# Side-chain changes in a minibinder against a DUF4352 domain

A helical methionine marked the site on the target, a DUF4352 domain-containing protein from *Salipaludibacillus neizhouensis*. Two tryptophans from the β-sheet of the starting design, an 84-residue minibinder, lay against it.

Target sequence: MHGAGTKKDFWIVYKMRFAQYEEAIKNGAKFVIEGRASEDEEFSEHFGEKETFDFAVSEEQGKSIESSENFYKDSLIIDNMGTKEMIKEFTDINDTKEIDGVSITMEGLQYTEFTPNDLYEESFESFGDNEIVALTMKFQIENKSKETIDVYSLRTILDVNGGETRIQSHGMLEDINRTEVEVEPGSSSERLLVFLFDKKYFEIYENMVLEFGPLTGMEVGELFGGESVEFEIPKE

Starting binder: MFSTVVVFELENGEKVTAWIWALHGRVVVDLLGPDGSSQYNPLNVTAETEEEFEKILEKVVEELKELLEKGDFDKVDELEIEQD

In silico complex, binder last:
Amino acid sequence: MHGAGTKKDFWIVYKMRFAQYEEAIKNGAKFVIEGRASEDEEFSEHFGEKETFDFAVSEEQGKSIESSENFYKDSLIIDNMGTKEMIKEFTDINDTKEIDGVSITMEGLQYTEFTPNDLYEESFESFGDNEIVALTMKFQIENKSKETIDVYSLRTILDVNGGETRIQSHGMLEDINRTEVEVEPGSSSERLLVFLFDKKYFEIYENMVLEFGPLTGMEVGELFGGESVEFEIPKE
Amino acid sequence: MFSTVVVFELENGEKVTAWIWALHGRVVVDLLGPDGSSQYNPLNVTAETEEEFEKILEKVVEELKELLEKGDFDKVDELEIEQD
Repeated sequence: MHGAGTKKDFWIVYKMRFAQYEEAIKNGAKFVIEGRASEDEEFSEHFGEKETFDFAVSEEQGKSIESSENFYKDSLIIDNMGTKEMIKEFTDINDTKEIDGVSITMEGLQYTEFTPNDLYEESFESFGDNEIVALTMKFQIENKSKETIDVYSLRTILDVNGGETRIQSHGMLEDINRTEVEVEPGSSSERLLVFLFDKKYFEIYENMVLEFGPLTGMEVGELFGGESVEFEIPKE
Repeated sequence: MFSTVVVFELENGEKVTAWIWALHGRVVVDLLGPDGSSQYNPLNVTAETEEEFEKILEKVVEELKELLEKGDFDKVDELEIEQD
């Protein structure tokens, strides 16, 4: 048996079970597992070749598991990634900050316990067997400036306990794939931000502050001198 | 939309999950650490076909591996990928 001391990192490429994958392939999802010599005899699924193909997951609007009209429509809900159980909700916060001519309003937020379904277990593998808390925040961005805002590159960082831990929002879990990637002068956009926590670490976090910005332009870097704003994030 | 998940296992047994996807053609890397810490990089490259995505993915995975081997989880937002 070879010693593991010669490797410092591992590659793990997960594949959904084939029965589920055949249905997902109809929806454009593709996921490739590197085949092994003992499986080279199985036609069509084993190429015995050194090539690896990663799967592209088709976006399907309207899929929802246990979707509740009470949950913000982030990708955890819309793409049927699992189920949520409400822990705490803060509605009607409506805290507005300004970056030059851009108004940023935190309307509300939801803490939920999230349980991935079988199809998405690998996507949350870094949590292992631990429980997951999802924080989904709802923002309104009103652009009264003369600049077009690139929200695809939007930087939002959750500072925990004065910067001991810094967490960026998860763009794949936001509803960004269903919205414009920019906010033109005179326009508005609703944004959801999503943060994930291992519940045991979340339980000991005391202070959370969201840094929103700096904003960037489509053809230029930072706008408005690199200004950002902060939102105090209630946990309780 | 094209997407994949790659899991890196660090020396100490902890795992980092990379969500790599193309949104409106633009490739994005979203790393999730074991405590919920994360890094996000909307790369300045595009993939309009599955083949383009697979080629970019190979480069992204290689660069992420090098960063994580150095312990540079906090530098993912500095990652750049050359596109031919």

All structures and binding outcomes here were computed, and none was tested by experiment. Each variant was built from, and compared with, the reference, meaning the best design up to that point. Changes always refer to binder residues.

## T17→V and P42→N

With T17→V and P42→N, predicted binding was stronger. On the second strand, threonine had touched target S123 and hydrogen-bonded to the backbone of S126. Valine, similar in shape but nonpolar, gave up that bond and lay against S123, E125 and S126 in a shifted pose. On the fourth strand, N42 only grazed target S153, where proline had packed. Their contributions could not be separated, and both changes were kept.

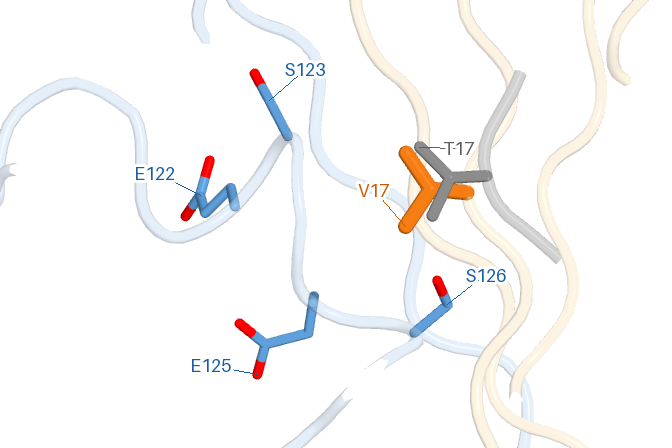
T17→V beside target E122, S123, E125 and S126, with the old side chain gray, the new one orange and target residues blue. Here and below, any dashes link polar atoms that lie close in one sampled model; the text goes by what most predictions agree on, which may be fewer bonds.

## V6→P, L23→H and L68→R

The variant carrying V6→P, L23→H and L68→R ranked far lower. It could not be placed on the target with confidence. L23 had rested on target Y152, I176 and N177, while V6 and L68 had no consistent partner. Proline in a strand or a new charge on the helix may have disturbed the fold, but histidine could also have been responsible.

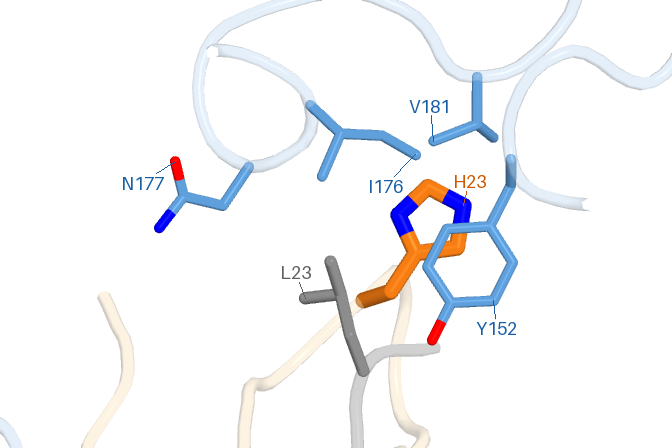
L23→H, overlaid on the earlier pose, with target Y152, I176, N177 and V181.

## G36→D

Computed binding went up sharply with G36→D alone. This loop glycine had merely brushed target F127, I167 and L196. As the pose shifted, aspartate reached target F197, D198 and Y201, forming hydrogen bonds with the D198 backbone and with Y205. A short carboxylate is well suited to accepting bonds from backbone amides and tyrosine hydroxyls, and it probably anchored the loop. This variant became the reference.

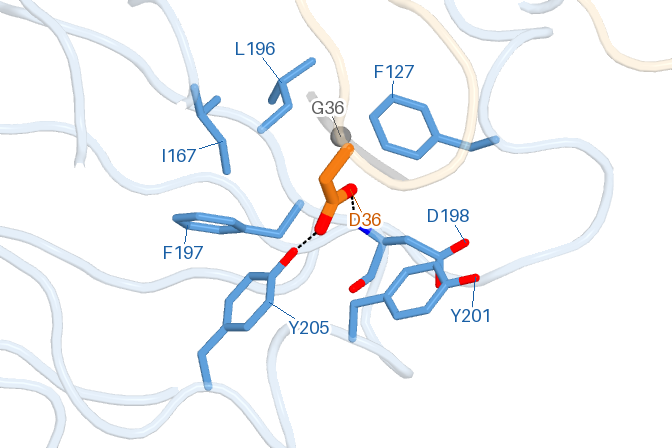
G36→D with target F127, I167, L196, F197, D198, Y201 and Y205.

## F2→Y and F73→Y

Together, F2→Y and F73→Y were predicted to impair binding severely. F2 had only skimmed target F18, F73 had no stable contact, and neither tyrosine found a partner. The binder moved, and its W19 lost a hydrogen bond to the target S123 backbone. Local contacts did not explain the size of the loss.

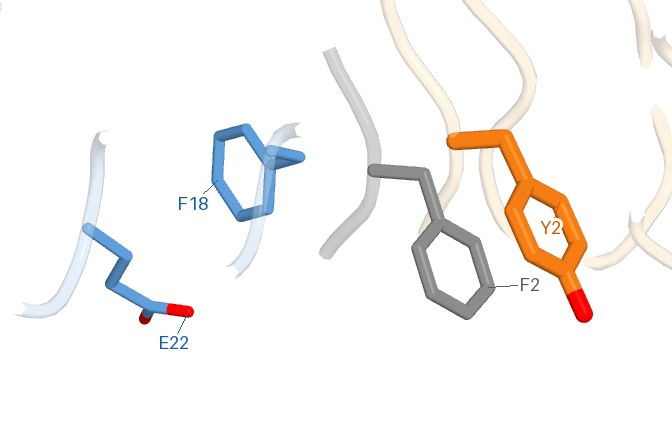
F2→Y with target F18 and E22.

## S3→V, V28→F and L57→A

A variant combining S3→V, V28→F and L57→A ranked higher. On the first strand, valine met target M172, as serine had, but offered it a nonpolar surface. On the third, phenylalanine took over valine's contact with target Y152, pairing one ring with another. Helix position 57 made no steady contact before or after. Better hydrophobic packing was a plausible cause, and all three changes were carried forward.

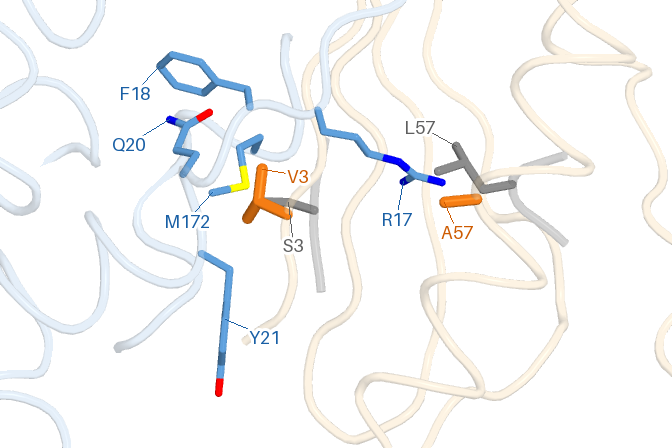
S3→V and L57→A with target R17, F18, Q20, Y21 and M172.

## V5→L, L23→T and K65→W

Predicted binding was stronger after V5→L, L23→T and K65→W. V5 had touched target F18 and S123; leucine packed against M16, E122 and S123 and paired its backbone with that of M16. Threonine at 23 kept target Y152 but released I176. On the helix, where lysine had lacked a partner, the broad tryptophan ring covered target F10, W11 and I12. The gain may have come from extending the interface along this target strand, though no single change could be credited. This design became the reference.

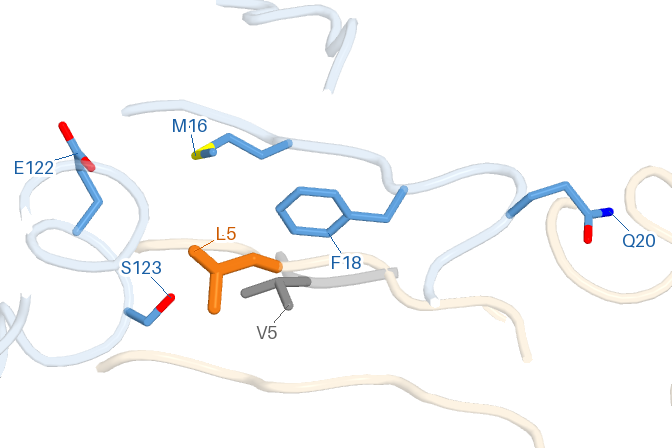
V5→L with target M16, F18, Q20, E122 and S123.

## V6→F and K15→E

Introducing V6→F and K15→E sent computed binding far down. In an altered pose, the bulkier residue 6 touched target F31 instead of I12. Binder K15 had formed a salt bridge with target E125; glutamate found one with target R17 but remained near the like charge of E125. Both repulsion and bulk may have contributed.

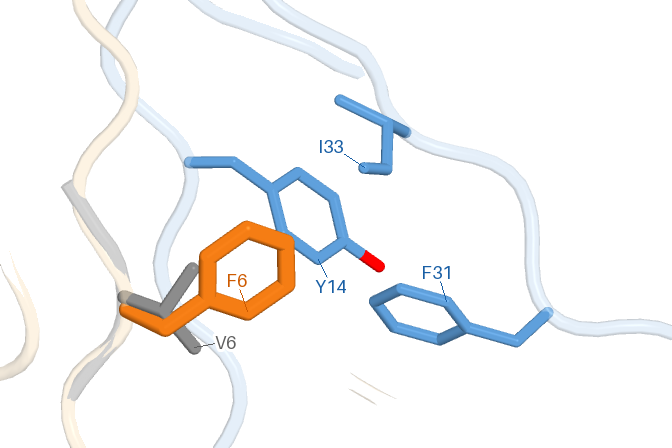
V6→F, with the old binder overlaid on the new pose, beside target Y14, F31 and I33.

## E54→L

The single change E54→L ranked lower. The helix glutamate had lain against target R17 in a salt bridge, whereas leucine made no lasting contact. The lost charge pair was the likely cause.

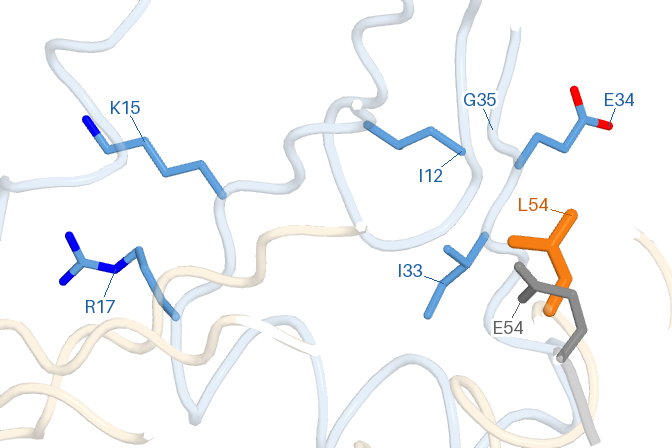
E54→L with target I12, K15, R17, I33, E34 and G35.

## R26→K and Y40→A

Predicted binding was much weaker with R26→K and Y40→A. Lysine preserved arginine's salt bridge to target D150 and its packing on Y152. Alanine, on the fourth strand, retained a backbone bond to target Q168 but lost the tyrosine's hydrogen bond to the Y152 backbone and its contact with G171. This pointed to removal of the tyrosine, although that change was not tested alone.

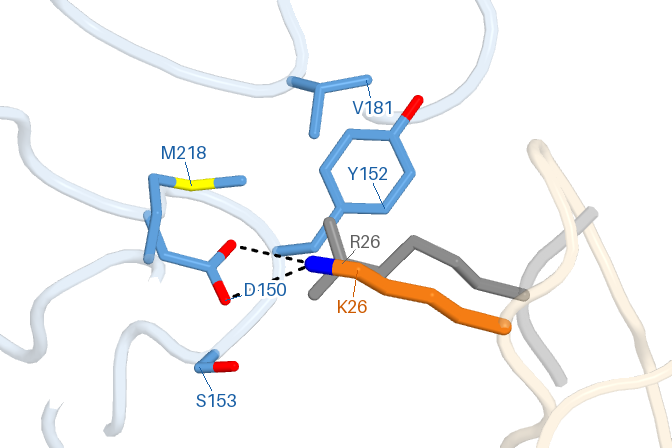
R26→K with target D150, Y152, S153, V181 and M218.

## L5→D and Q39→S

The pair L5→D and Q39→S was predicted to impair binding. Aspartate gained a salt bridge with target R17 and a hydrogen bond to S123, but lost leucine's packing on M16 and E122. The pose shifted, and backbone pairing moved from target M16 to K15. Residue 39 stayed marginal near target Q168. The new polar bonds apparently did not replace the nonpolar fit.

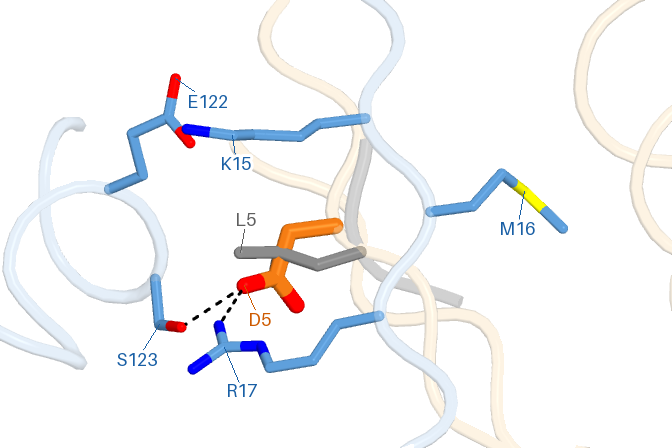
L5→D with target K15, M16, R17, E122 and S123.

## V3→T

Computed binding went down with V3→T. In the current reference, valine paired its backbone with target F18 and nestled against F18, Y21 and M172. Threonine lost that pairing and only brushed M16 and M172. Since the two side chains have nearly the same shape, the hydroxyl was probably ill suited to this hydrophobic patch.

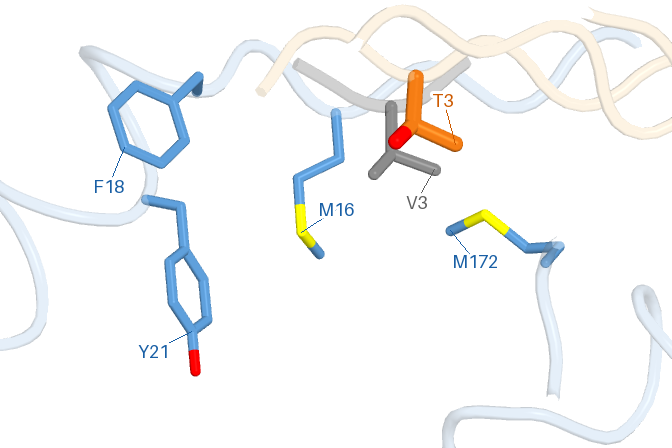
V3→T with target M16, F18, Y21 and M172.

## V7→F and L32→Y

With V7→F and L32→Y, the design ranked far lower. V7 had packed against target V13 and Y14 and bonded to their backbone; phenylalanine instead met E122 and E125 in a shifted pose. On the third strand, L32 had touched target H170 and L196. Tyrosine left H170, reached S126 and F127, and bonded to the L196 backbone. The larger rings may have disrupted the strand pairing.

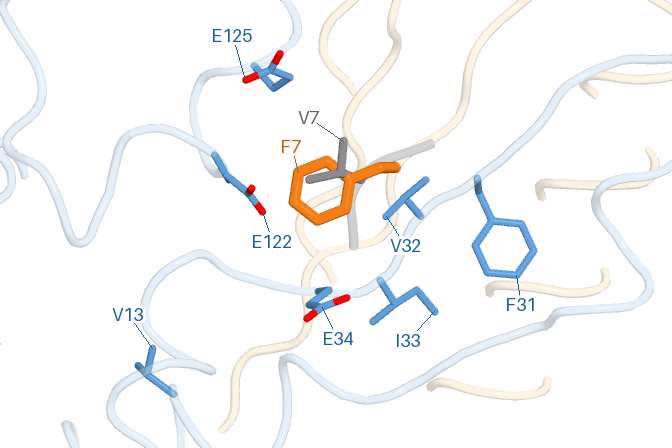
V7→F with target V13, F31, V32, I33, E34, E122 and E125.

## L5→T, V17→S and D36→G

Combining L5→T, V17→S and D36→G made predicted binding far weaker. T5 retained only target S123, losing the pairing with M16. S17 traded valine's packing for a hydrogen bond to the target S123 backbone. Glycine surrendered the loop's hold on target F197, D198, Y201 and Y205. The earlier effect of G36→D alone suggested that its reversal accounted for part of the loss.

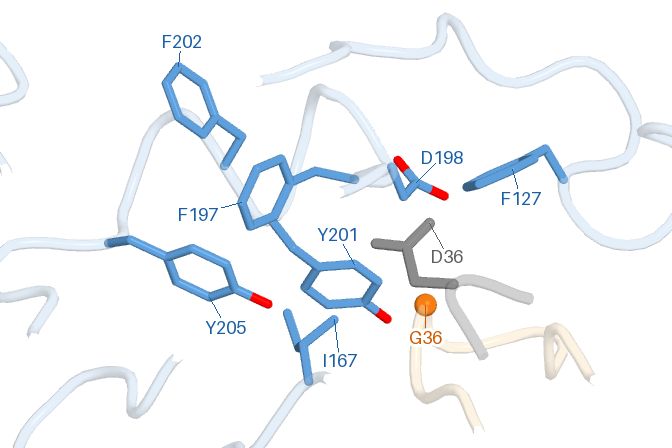
D36→G with target F127, I167, F197, D198, Y201, F202 and Y205.

## V6→M, L32→Y and E50→M

Computed binding dropped steeply with V6→M, L32→Y and E50→M. V6 had touched target I12, and E50 on the helix had touched target A19; neither methionine held a contact. Y32 kept target H170 and L196 and added a hydrogen bond to H170, but the pose moved and binder S38 lost its backbone pairing with target Q168. Both variants containing Y32 thus fared poorly, though neither isolated it.

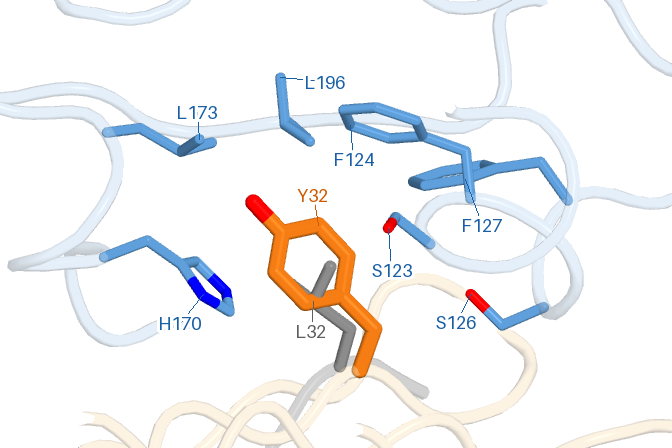
L32→Y with target S123, F124, S126, F127, H170, L173 and L196.

## V3→S

Restoring the original serine through V3→S was predicted to impair binding. Serine made only glancing contact with target R17 and M172, losing valine's backbone pairing with F18 and its packing on F18 and Y21. As with threonine, the result suggested a need for a nonpolar side chain here.

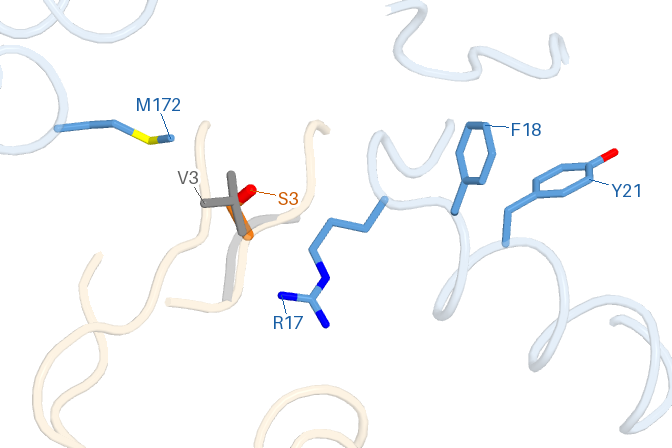
V3→S with target R17, F18, Y21 and M172.

## F2→P and L68→Q

The variant with F2→P and L68→Q ranked lower. Proline rested on target F18, whereas phenylalanine had rested on A19, and glutamine lost leucine's faint contact with target F10. Proline's constrained backbone may have suited the first strand poorly, but the contacts left the cause unclear.

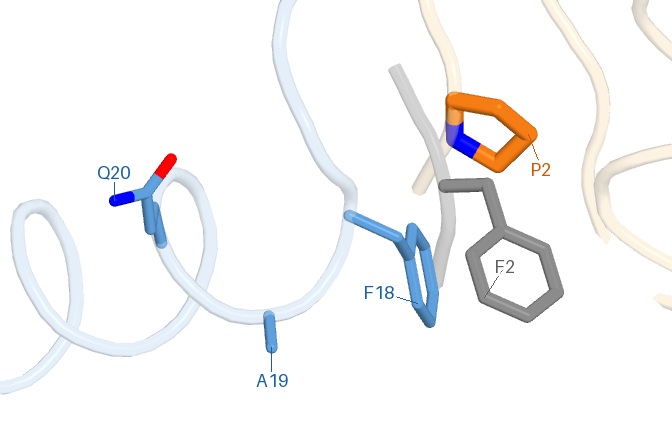
F2→P with target F18, A19 and Q20.

## The resulting design

The best design overall was the reference established by V5→L, L23→T and K65→W, which also carried S3→V, T17→V, V28→F, G36→D, P42→N and L57→A. It ranked far higher than the starting binder, and its interface was predicted with confidence.

Final binder: MFVTLVVFELENGEKVVAWIWATHGRVFVDLLGPDDSSQYNNLNVTAETEEEFEKIAEKVVEELWELLEKGDFDKVDELEIEQD

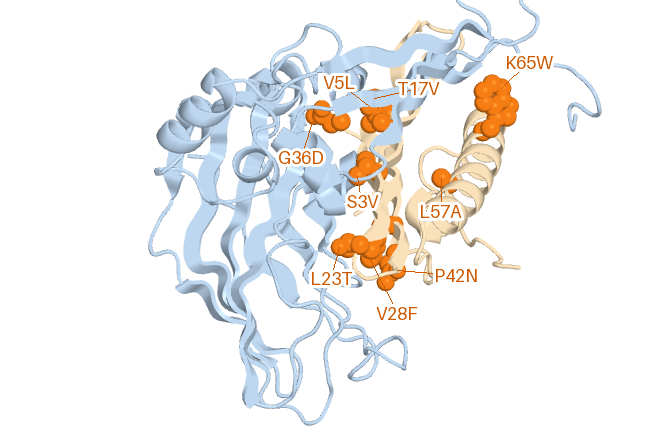
The final complex, with the target pale blue, the binder pale orange and side chains that differ from the start shown as orange spheres.

## What the target asks of a binder

The predictions favored a first strand that paired its backbone with the target from W11 to Y21, using aliphatic side chains at binder positions 3, 5 and 7. Valine at 3, against target F18, Y21 and M172, outperformed both threonine and serine. The other preferences supported by single changes were aspartate at 36, bonded to target D198 and Y205, and glutamate at 54, opposite target R17.

Binder W19 and W21 covered the region around target M172 and were never varied. Grouped changes were consistent with valine at 17, leucine at 32, aromatic residues at 28 and 40 near target Y152, and tryptophan at 65 over target F10 to I12. The best design also placed positive charges at 15 and 26, facing target E125 and D150.

The predictions argued against polar residues at binder position 3 and against losing the acidic side chains at 36 and 54. More tentatively, they disfavored polar residues at 5, bulkier ones at 6, 7 and 32, proline in the first strand, a negative charge at 15 and removal of the tyrosine at 40.